Substitutions in a minibinder against a Roseibium DUF3168 domain-containing protein

The starting design was an 80-residue minibinder that lay against its target, a DUF3168 domain-containing protein from Roseibium, with one strand and two helices. All structures and changes in binding described here were predicted by computation, and none was measured.

Target sequence: MSGPSAELALRKALLARLNGSGVLSAQMGPEGICDVPARGQAFPFLSLEALGSKPLLSDPSEGLVHDLRLQVLSRAPSRDEVLTLMEEASGQILDGALTLDGHHLVGLQLSGRSTALMRDGRTFRGVIELRAVTEPLV

Starting design: SNSPSVEVDPDGRTVTERYVDETKAGLNKILERWRKNALQELKAKGTLSPEERARIKRIKRVLKKLKKERKRAEEEEARQ

A model of the two together, with the target as the first chain:
């Protein structure tokens, strides 16, 4: 009866999908796609910045809506690298159904993205916003 | 509407693209579409497992609730 929460299952599936990309792994290295970046994390890297979930209707058994935010950080001389990595990550996430442990992924879409030069004048931050709907298997 | 829009911060440091209607009506339309798509995919398989048949029933129930909520919202808007 018990299994992982929809939030945990979704988080794990997203990171696994991104870690399974040979293209992203070659560009970021084996530790560059992470949940929480380590102190001194090498650039560029991608991490899951936030995940929020709420019931689809009135009862979680009817499904959950999730809003997620991923970030990509880059120290390249222009925003070209962060834009390229965002496009690759978005493509990997949306290229086929994700398998969630204990849940159906009803839908997943790119809801927005943004880029900014951070206050240090050196780091570009890309944000990928996603919206997902899940329902329990049983 | 799912048309993207692009904003540039006046100082040029931030570029934002938004791809979805974030209103309640927009969210409800997306949710109905996704549930209809899932139902169509299951029906297209031909032979279904007992678990898949149970999922069809659940999807139909949720779709009925979502349509009812959208109809109620549209009627309330028309009264204003």
């Amino acid at each position: 009866m018990s299994g992982p929460s929809a939030e945990l299952a979704l988080r794990k599936a997203l990171l696994a999908r991104l870690n399974g990309s040979g293209v992203l792994s070659a560009q970021m290295g084996p530790e560059g796609i992470c949940d929480v970046p380590a102190r001194g994390q090498a650039f560029p890297f991608l991490s899951l910045e936030a995940l929020g979930s709420k019931p689809l209707l009135s009862d979680p058994s009817e499904g959950l809506v999730h809003d997620l935010r991923l970030q990509v950080l880059s120290r390249a001389p222009s925003r070209d690298e962060v834009l390229t990595l965002m496009e690759e990550a978005s493509g990997q996430i949306l290229d086929g159904a994700l398998t969630l442990d204990g849940h159906h992924l009803v839908g997943l879409q790119l809801s927005g993205r943004s880029t900014a030069l951070m206050r240090d004048g050196r780091t570009f931050r890309g944000v990928i916003e996603l919206r997902a709907v899940t329902e329990p298997l049983v | 509407s799912n048309s993207p829009s692009v904003e540039v911060d006046p100082d040029g440091r931030t570029v934002t693209e938004r791809y979805v209607d974030e209103t309640k009506a927009g969210l409800n339309k997306i949710l109905e579409r996704w549930r209809k798509n899932a139902l169509q995919e299951l029906k297209a398989k031909g032979t279904l497992s007992p678990e898949e048949r149970a999922r069809i029933k659940r999807i139909k129930r949720v779709l009925k609730k979502l349509k009812k909520e959208r109809k109620r919202a549209e009627e309330e808007e028309a009264r204003q």

The binder's second strand and flanking loops, from Arg13 to Tyr19, paired backbone to backbone with the target's strand from Ser111 to Leu117. The binder's first helix set Leu27, Ile30, Leu31, Trp34 and Arg35 against the target's sheet and the nearby Leu56. Its second helix packed against the target's Leu57 and offered positive side chains to the target's Glu62 and Glu135. Each variant was made from, and compared with, the best design so far, called the template.

The predicted grip of the R35H variant on the target tightened greatly. Arg35, in the binder's first helix, had formed a salt bridge with the target's Glu135, hydrogen-bonded to the backbone of Glu62 and packed against Val106. His35 gave up the polar links, kept Val106 and added packing against Leu56. A compact ring may have suited this partly nonpolar spot better than a long, charged chain. R35H was carried forward.

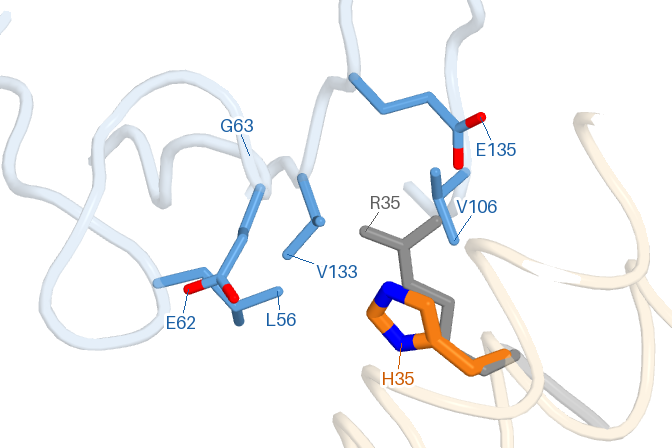
R35H near the target's Leu56, Glu62, Val106 and Glu135, with the old side chain in gray, the new one in orange and target residues in blue. The close-ups each come from a single predicted structure, whose polar contacts are dashed; the discussion ignores those that don't recur across predictions.

Relative to the template, T14Y+E17Q+R58S was predicted to make the interaction weaker. On the binder's strand, Tyr14 lay against the target's Ala116 as threonine had, while Gln17 kept the backbone pairing with the target's Arg113 but lost the salt bridge. In the second helix, Ser58 dropped arginine's faint contact with the target. The binder's Arg18 gained a salt bridge to the target's Glu129. The missing charge at position 17 was a plausible cause of the decline, though it was not isolated.

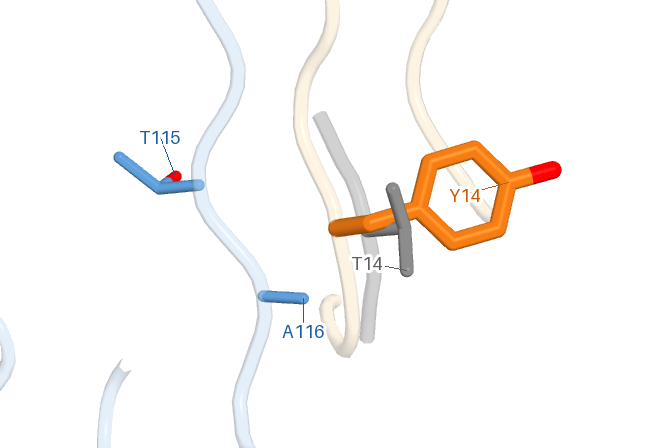
T14Y beside the target's Thr115 and Ala116.

Grafting E17D onto the template loosened its modelled grip. Glu17 had held the target's Arg113 through both backbone and side chain. Asp17 lost these links, hydrogen-bonded to Ser114 instead and sat close to the like-charged Glu129. The binder's Arg13, Thr14 and Thr16 also lost strand contacts. Negative charge alone was apparently not enough, and glutamate's extra carbon probably let it reach Arg113 without disturbing the pairing.

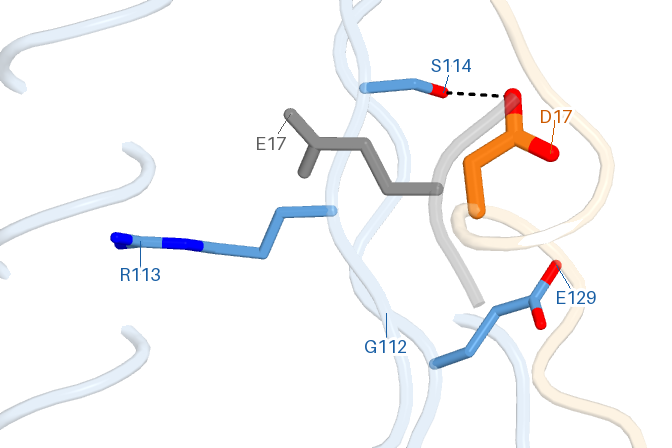
E17D near the target's Arg113, Ser114 and Glu129, with the old binder laid onto the new pose.

For R13A+E17M+R55K, predicted affinity fell far below the template's. Ala13, in the loop before the binder's strand, lacked the backbone hydrogen bond that Arg13 had made with the target's Leu117. Met17 only grazed the target's Arg113. In the second helix, Lys55 stayed against the target's His104 but lost the salt bridge to Glu135, which the binder's His35 now contacted. With several anchors gone together, the loss could not be assigned to one substitution.

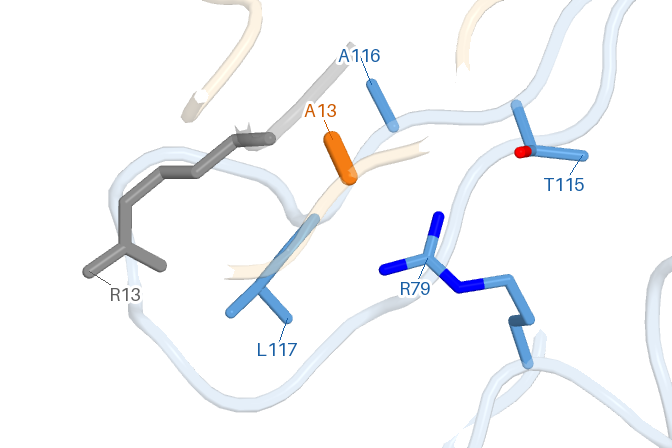
R13A beside the target's Arg79, Thr115, Ala116 and Leu117.

The computed grip of the V62I variant neither tightened nor loosened. Val62, in the binder's second helix, had rested on the target's Leu57, whereas Ile62 only brushed Leu56, Leu57 and Glu62. Small packing gains and losses elsewhere may have evened out, and valine was kept.

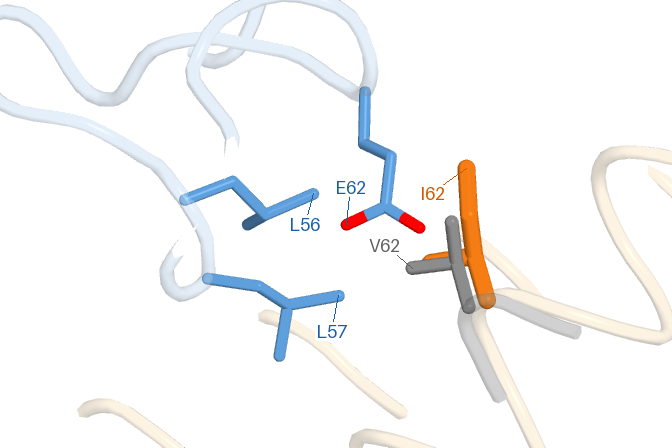
V62I near the target's Leu56, Leu57 and Glu62.

Relative to the template, V15I left the predicted interaction about as strong. Val15, on the binder's strand, had paired with the backbone of the target's Thr115. Ile15 held no lasting contact, while the binder's Leu31 and Arg58 picked up new ones. The contacts did not clearly explain why losing the pairing cost so little, and the template stayed.

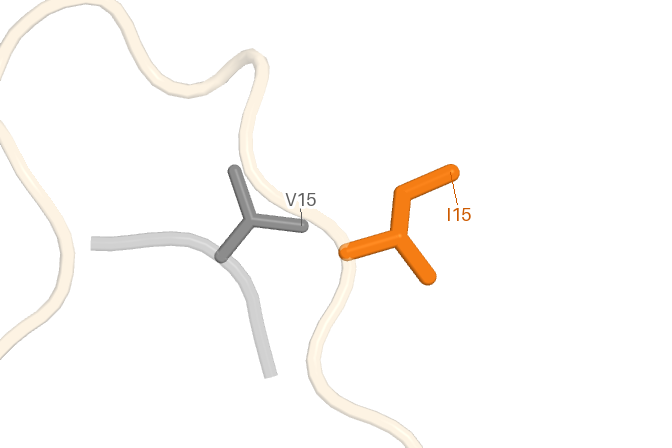
V15I with the old binder laid onto the new pose and no target residue close enough to draw.

Grafting L27Q+L31Y+W34M onto the template improved its predicted grip. All three positions lay in the binder's first helix. Leu31 had packed against the target's Leu56, and Tyr31 extended this to Val65, Arg131 and Val133 while hydrogen-bonding to Arg131. Met34 kept tryptophan's footprint on the target's Val106 to Gln109 and Val133 but let go of Arg131, which Gln27 also touched less than leucine had.

Tyrosine offers a ring for nonpolar neighbors and a hydroxyl for a polar one, and the slimmer methionine may have left it room. That reading remained an inference, since none of the substitutions was tested alone. All three entered the template.

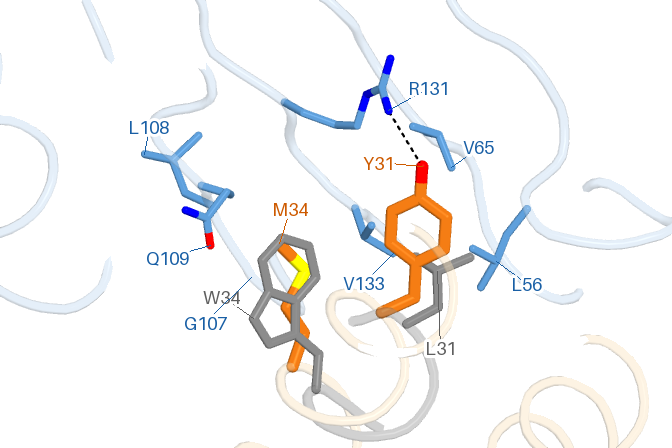
L31Y and W34M among the target's Leu56, Val65, Gln109, Arg131 and Val133.

With V15I on this new template, predicted affinity was essentially retained. The binder's Ile15 kept valine's backbone pairing with the target's Thr115 and added packing against Arg79. Both side chains are branched and suit a strand, and the added contact seemed to be worth little. Valine remained.

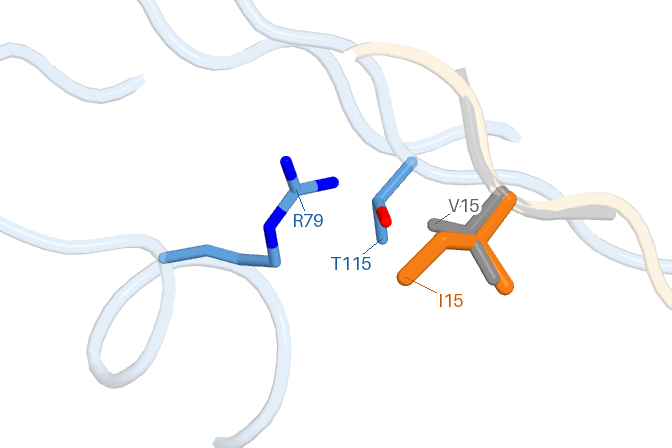
V15I beside the target's Arg79 and Thr115.

The modelled grip of the V62I variant, also made on the new template, stayed about the same. The binder's Val62 had packed against the target's Glu62, and Ile62 reached Leu57 as well. The binder's Arg58 meanwhile traded a hydrogen bond to the backbone of the target's Leu137 for a salt bridge with Glu135. Either branched residue appeared adequate at position 62, and the substitution was not kept.

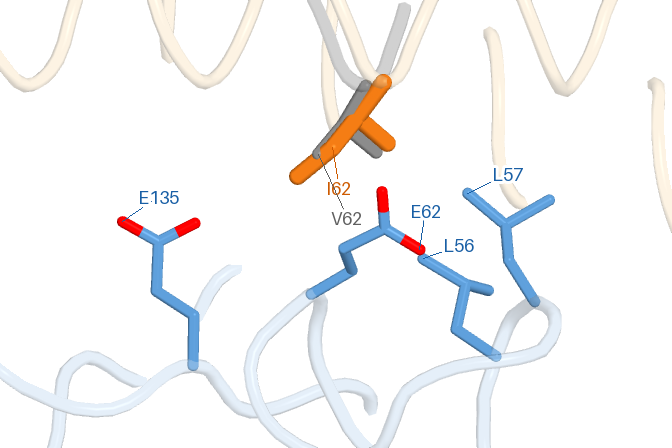
V62I near the target's Leu56, Leu57, Glu62 and Glu135.

Relative to the template, Y19W+E22L+K65R made the computed interaction neither stronger nor weaker. In the loop after the binder's strand, Tyr19 had lain along the target's Leu110 to Arg113 and hydrogen-bonded to Arg113. Trp19 retained only the packing and backbone bond with Ser111, and Leu22 lost glutamate's salt bridge to the target's Arg131. In the second helix, Arg65 kept lysine's contacts with the target's Leu57 and Glu62 and added a hydrogen bond to Ser58. That gain may have offset the losses, or the loop contacts may have mattered little. None of the three was adopted.

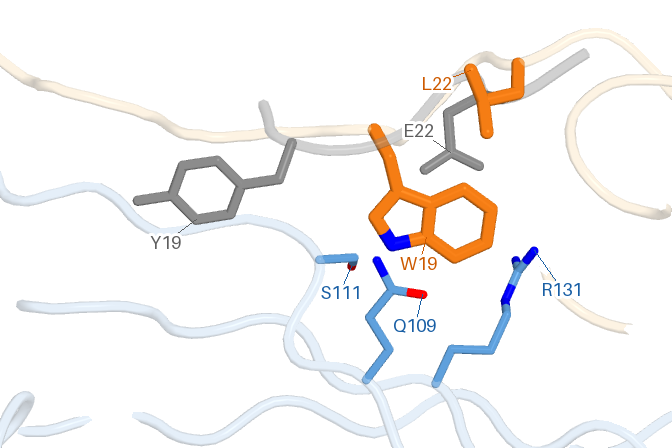
Y19W and E22L near the target's Gln109, Ser111 and Arg131, with the old binder laid onto the new pose.

Grafting R58K onto the template left its predicted grip much as it was. The binder's Arg58 had hydrogen-bonded to the backbone of the target's Leu137 and packed against Val138 at the chain's end. Lys58 turned to the backbone of Ser61 and packed against Glu135. One set of contacts seemed to substitute for the other, and arginine stayed.

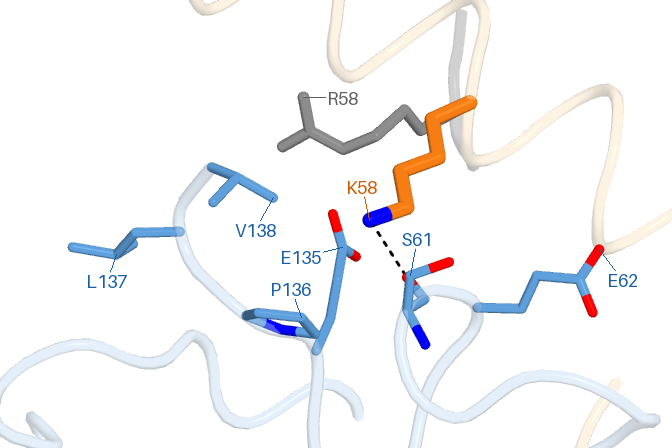
R58K among the target's Ser61, Glu135, Leu137 and Val138.

For E69D, expected affinity remained level with the template's. Glu69, in the binder's second helix, had leaned on the target's Leu57, which the shorter Asp69 scarcely reached. The binder's Arg58 gained hydrogen bonds to the backbone of the target's Pro136 and Val138. The packing at position 69 was probably peripheral, and the template was unchanged.

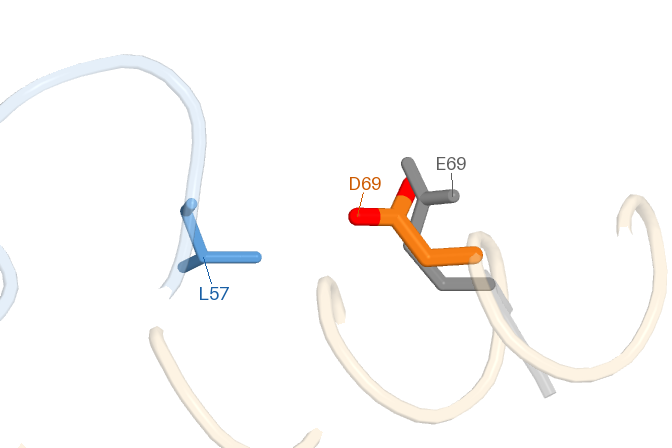
E69D beside the target's Leu57.

The predicted grip of the I30L variant tightened. Ile30, in the binder's first helix, had made only glancing contact with the target's Gln109, whereas Leu30 packed against it. Leucine branches farther from the backbone and generally favors helices more than isoleucine does, so better reach and a steadier helix could both have helped. I30L joined the template.

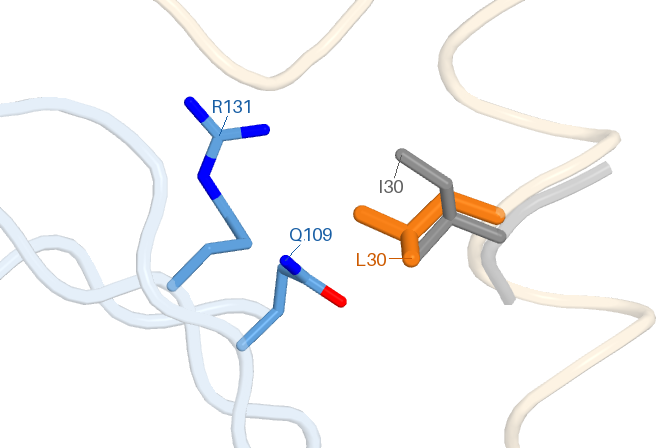
I30L near the target's Gln109 and Arg131.

Relative to this template, N2P made no real difference to the modelled interaction. Position 2 lay in the binder's N-terminal loop, where neither asparagine nor proline kept contact with the target. Stiffening a tail outside the interface presumably offered little, and Asn2 stayed.

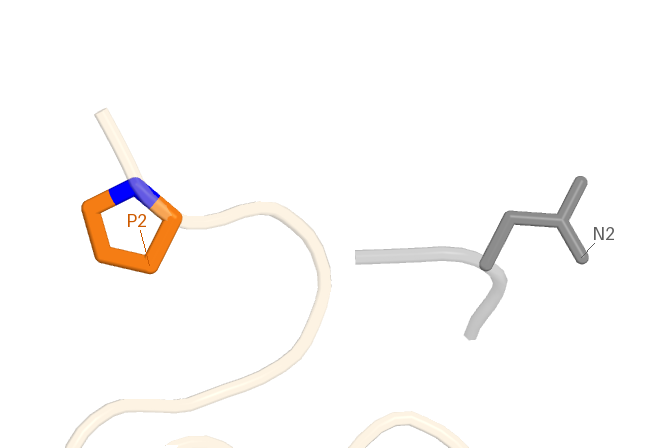
N2P with the old binder laid onto the new pose and no target residue close enough to draw.

Grafting R58K onto the Leu30 template again left the predicted grip about unchanged. Here the binder's Arg58 had only skimmed the target's Leu137 and Val138. Lys58 once more bonded to the backbone of Ser61 and packed against Glu135, while the binder's Arg55 lost its own packing on Glu135. The exchange apparently brought no net gain and was not kept.

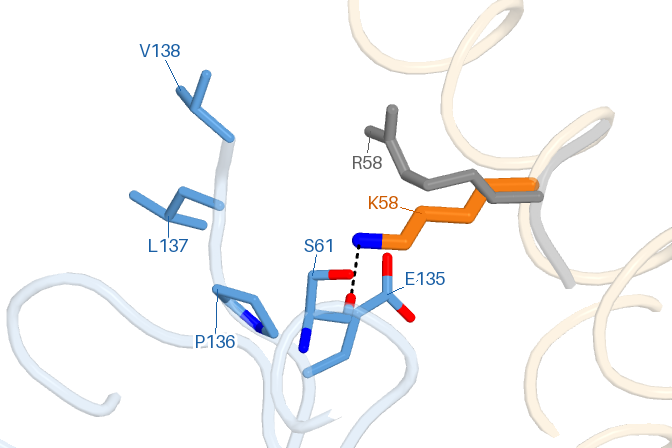
R58K near the target's Ser61, Glu135, Leu137 and Val138.

With V15I on the same template, computed affinity held steady. The binder's Ile15 paired with the target's Thr115 just as valine had, and the binder's Arg58 shifted onto the target's Pro136. Position 15 again seemed indifferent to the extra carbon, and valine was retained.

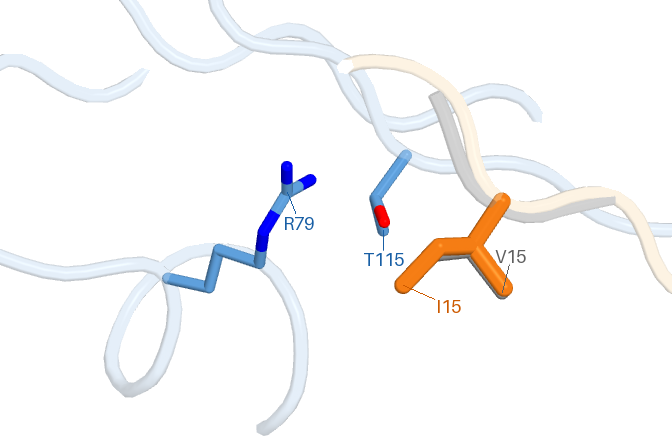
V15I alongside the target's Arg79 and Thr115.

The expected grip of the A25S variant neither tightened nor loosened. Neither Ala25 nor Ser25, in the binder's first helix, engaged the target, so the added hydroxyl had no evident partner there. Alanine stayed.

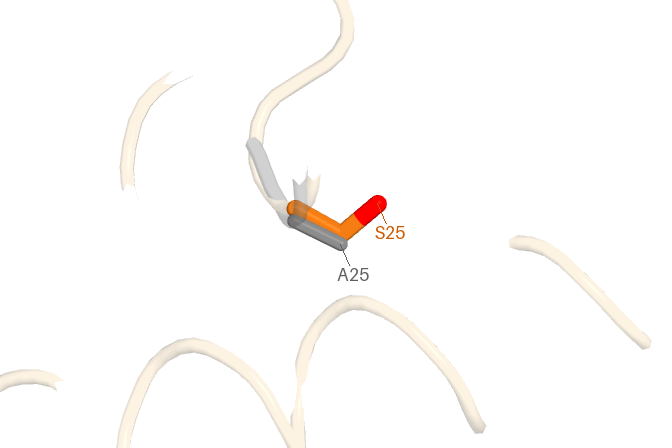
A25S, with no target residue close enough to draw.

Relative to the template, T16W made the predicted interaction weaker. Thr16, on the binder's strand, had packed against the target's Ser114, but Trp16 found no stable contact. The binder's Arg13 also lost its hydrogen bond with the target's Arg79, Thr14 left Ala116, and Val15 unpaired from Thr115. The bulky ring probably did not fit and eased this stretch away from the target. Threonine was kept.

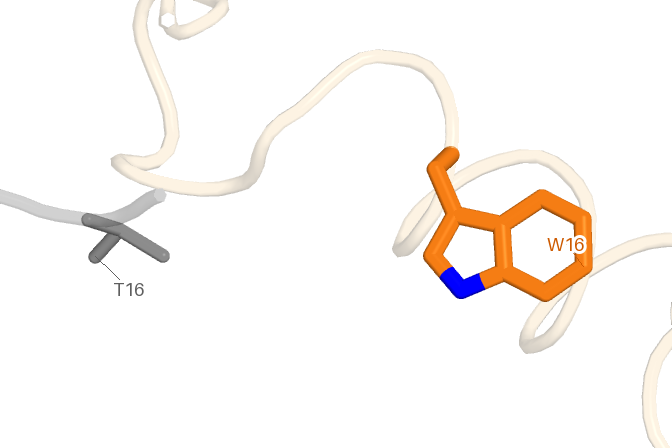
T16W with the old binder laid onto the new pose and no target residue close enough to draw.

The best design overall carried L27Q+I30L+L31Y+W34M+R35H, all in the first helix. It was predicted to bind far better than the starting design, with a confidently modelled interface.

Final design: SNSPSVEVDPDGRTVTERYVDETKAGQNKLYERMHKNALQELKAKGTLSPEERARIKRIKRVLKKLKKERKRAEEEEARQ

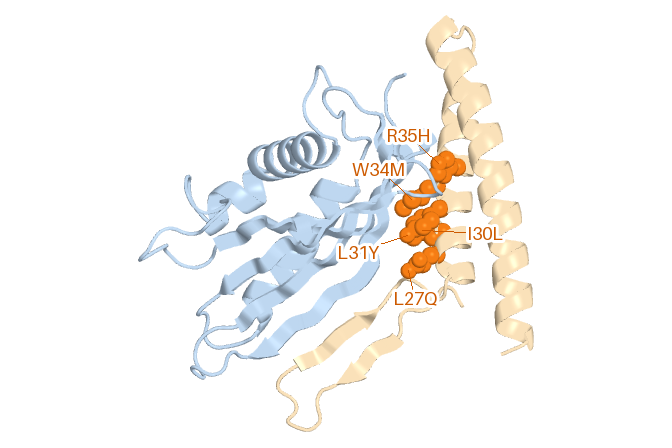
The whole final complex, with the target in pale blue, the binder in pale orange and side chains that differ from the start as orange spheres.

Taken together, the predictions favored a binder that paired with the target's strand from Ser111 to Leu117 and covered the adjacent sheet with a closely fitted helix. On the binder's strand they favored glutamate at position 17 for the target's Arg113, a small residue such as threonine at 16, and valine or isoleucine at 15. In the first helix they favored leucine at 30 against the target's Gln109 and histidine at 35 against Val106. Tyrosine at 31, spanning the target's Leu56, Val65, Arg131 and Val133, and methionine at 34, across Val106 to Gln109, were supported only as a set with glutamine at 27.

In the second helix, the favored design kept Arg55 and Lys65 opposite the target's Glu135 and Glu62, with nonpolar Val62 and Leu66 against the target's Leu57. Conservative changes at binder positions 58, 62 and 69 made little predicted difference. The predictions argued against a bulky ring at 16 and a shorter acid at 17. Less directly, they argued against removing the charge at 17 or replacing Arg13 and Arg55, changes that were seen only in combinations.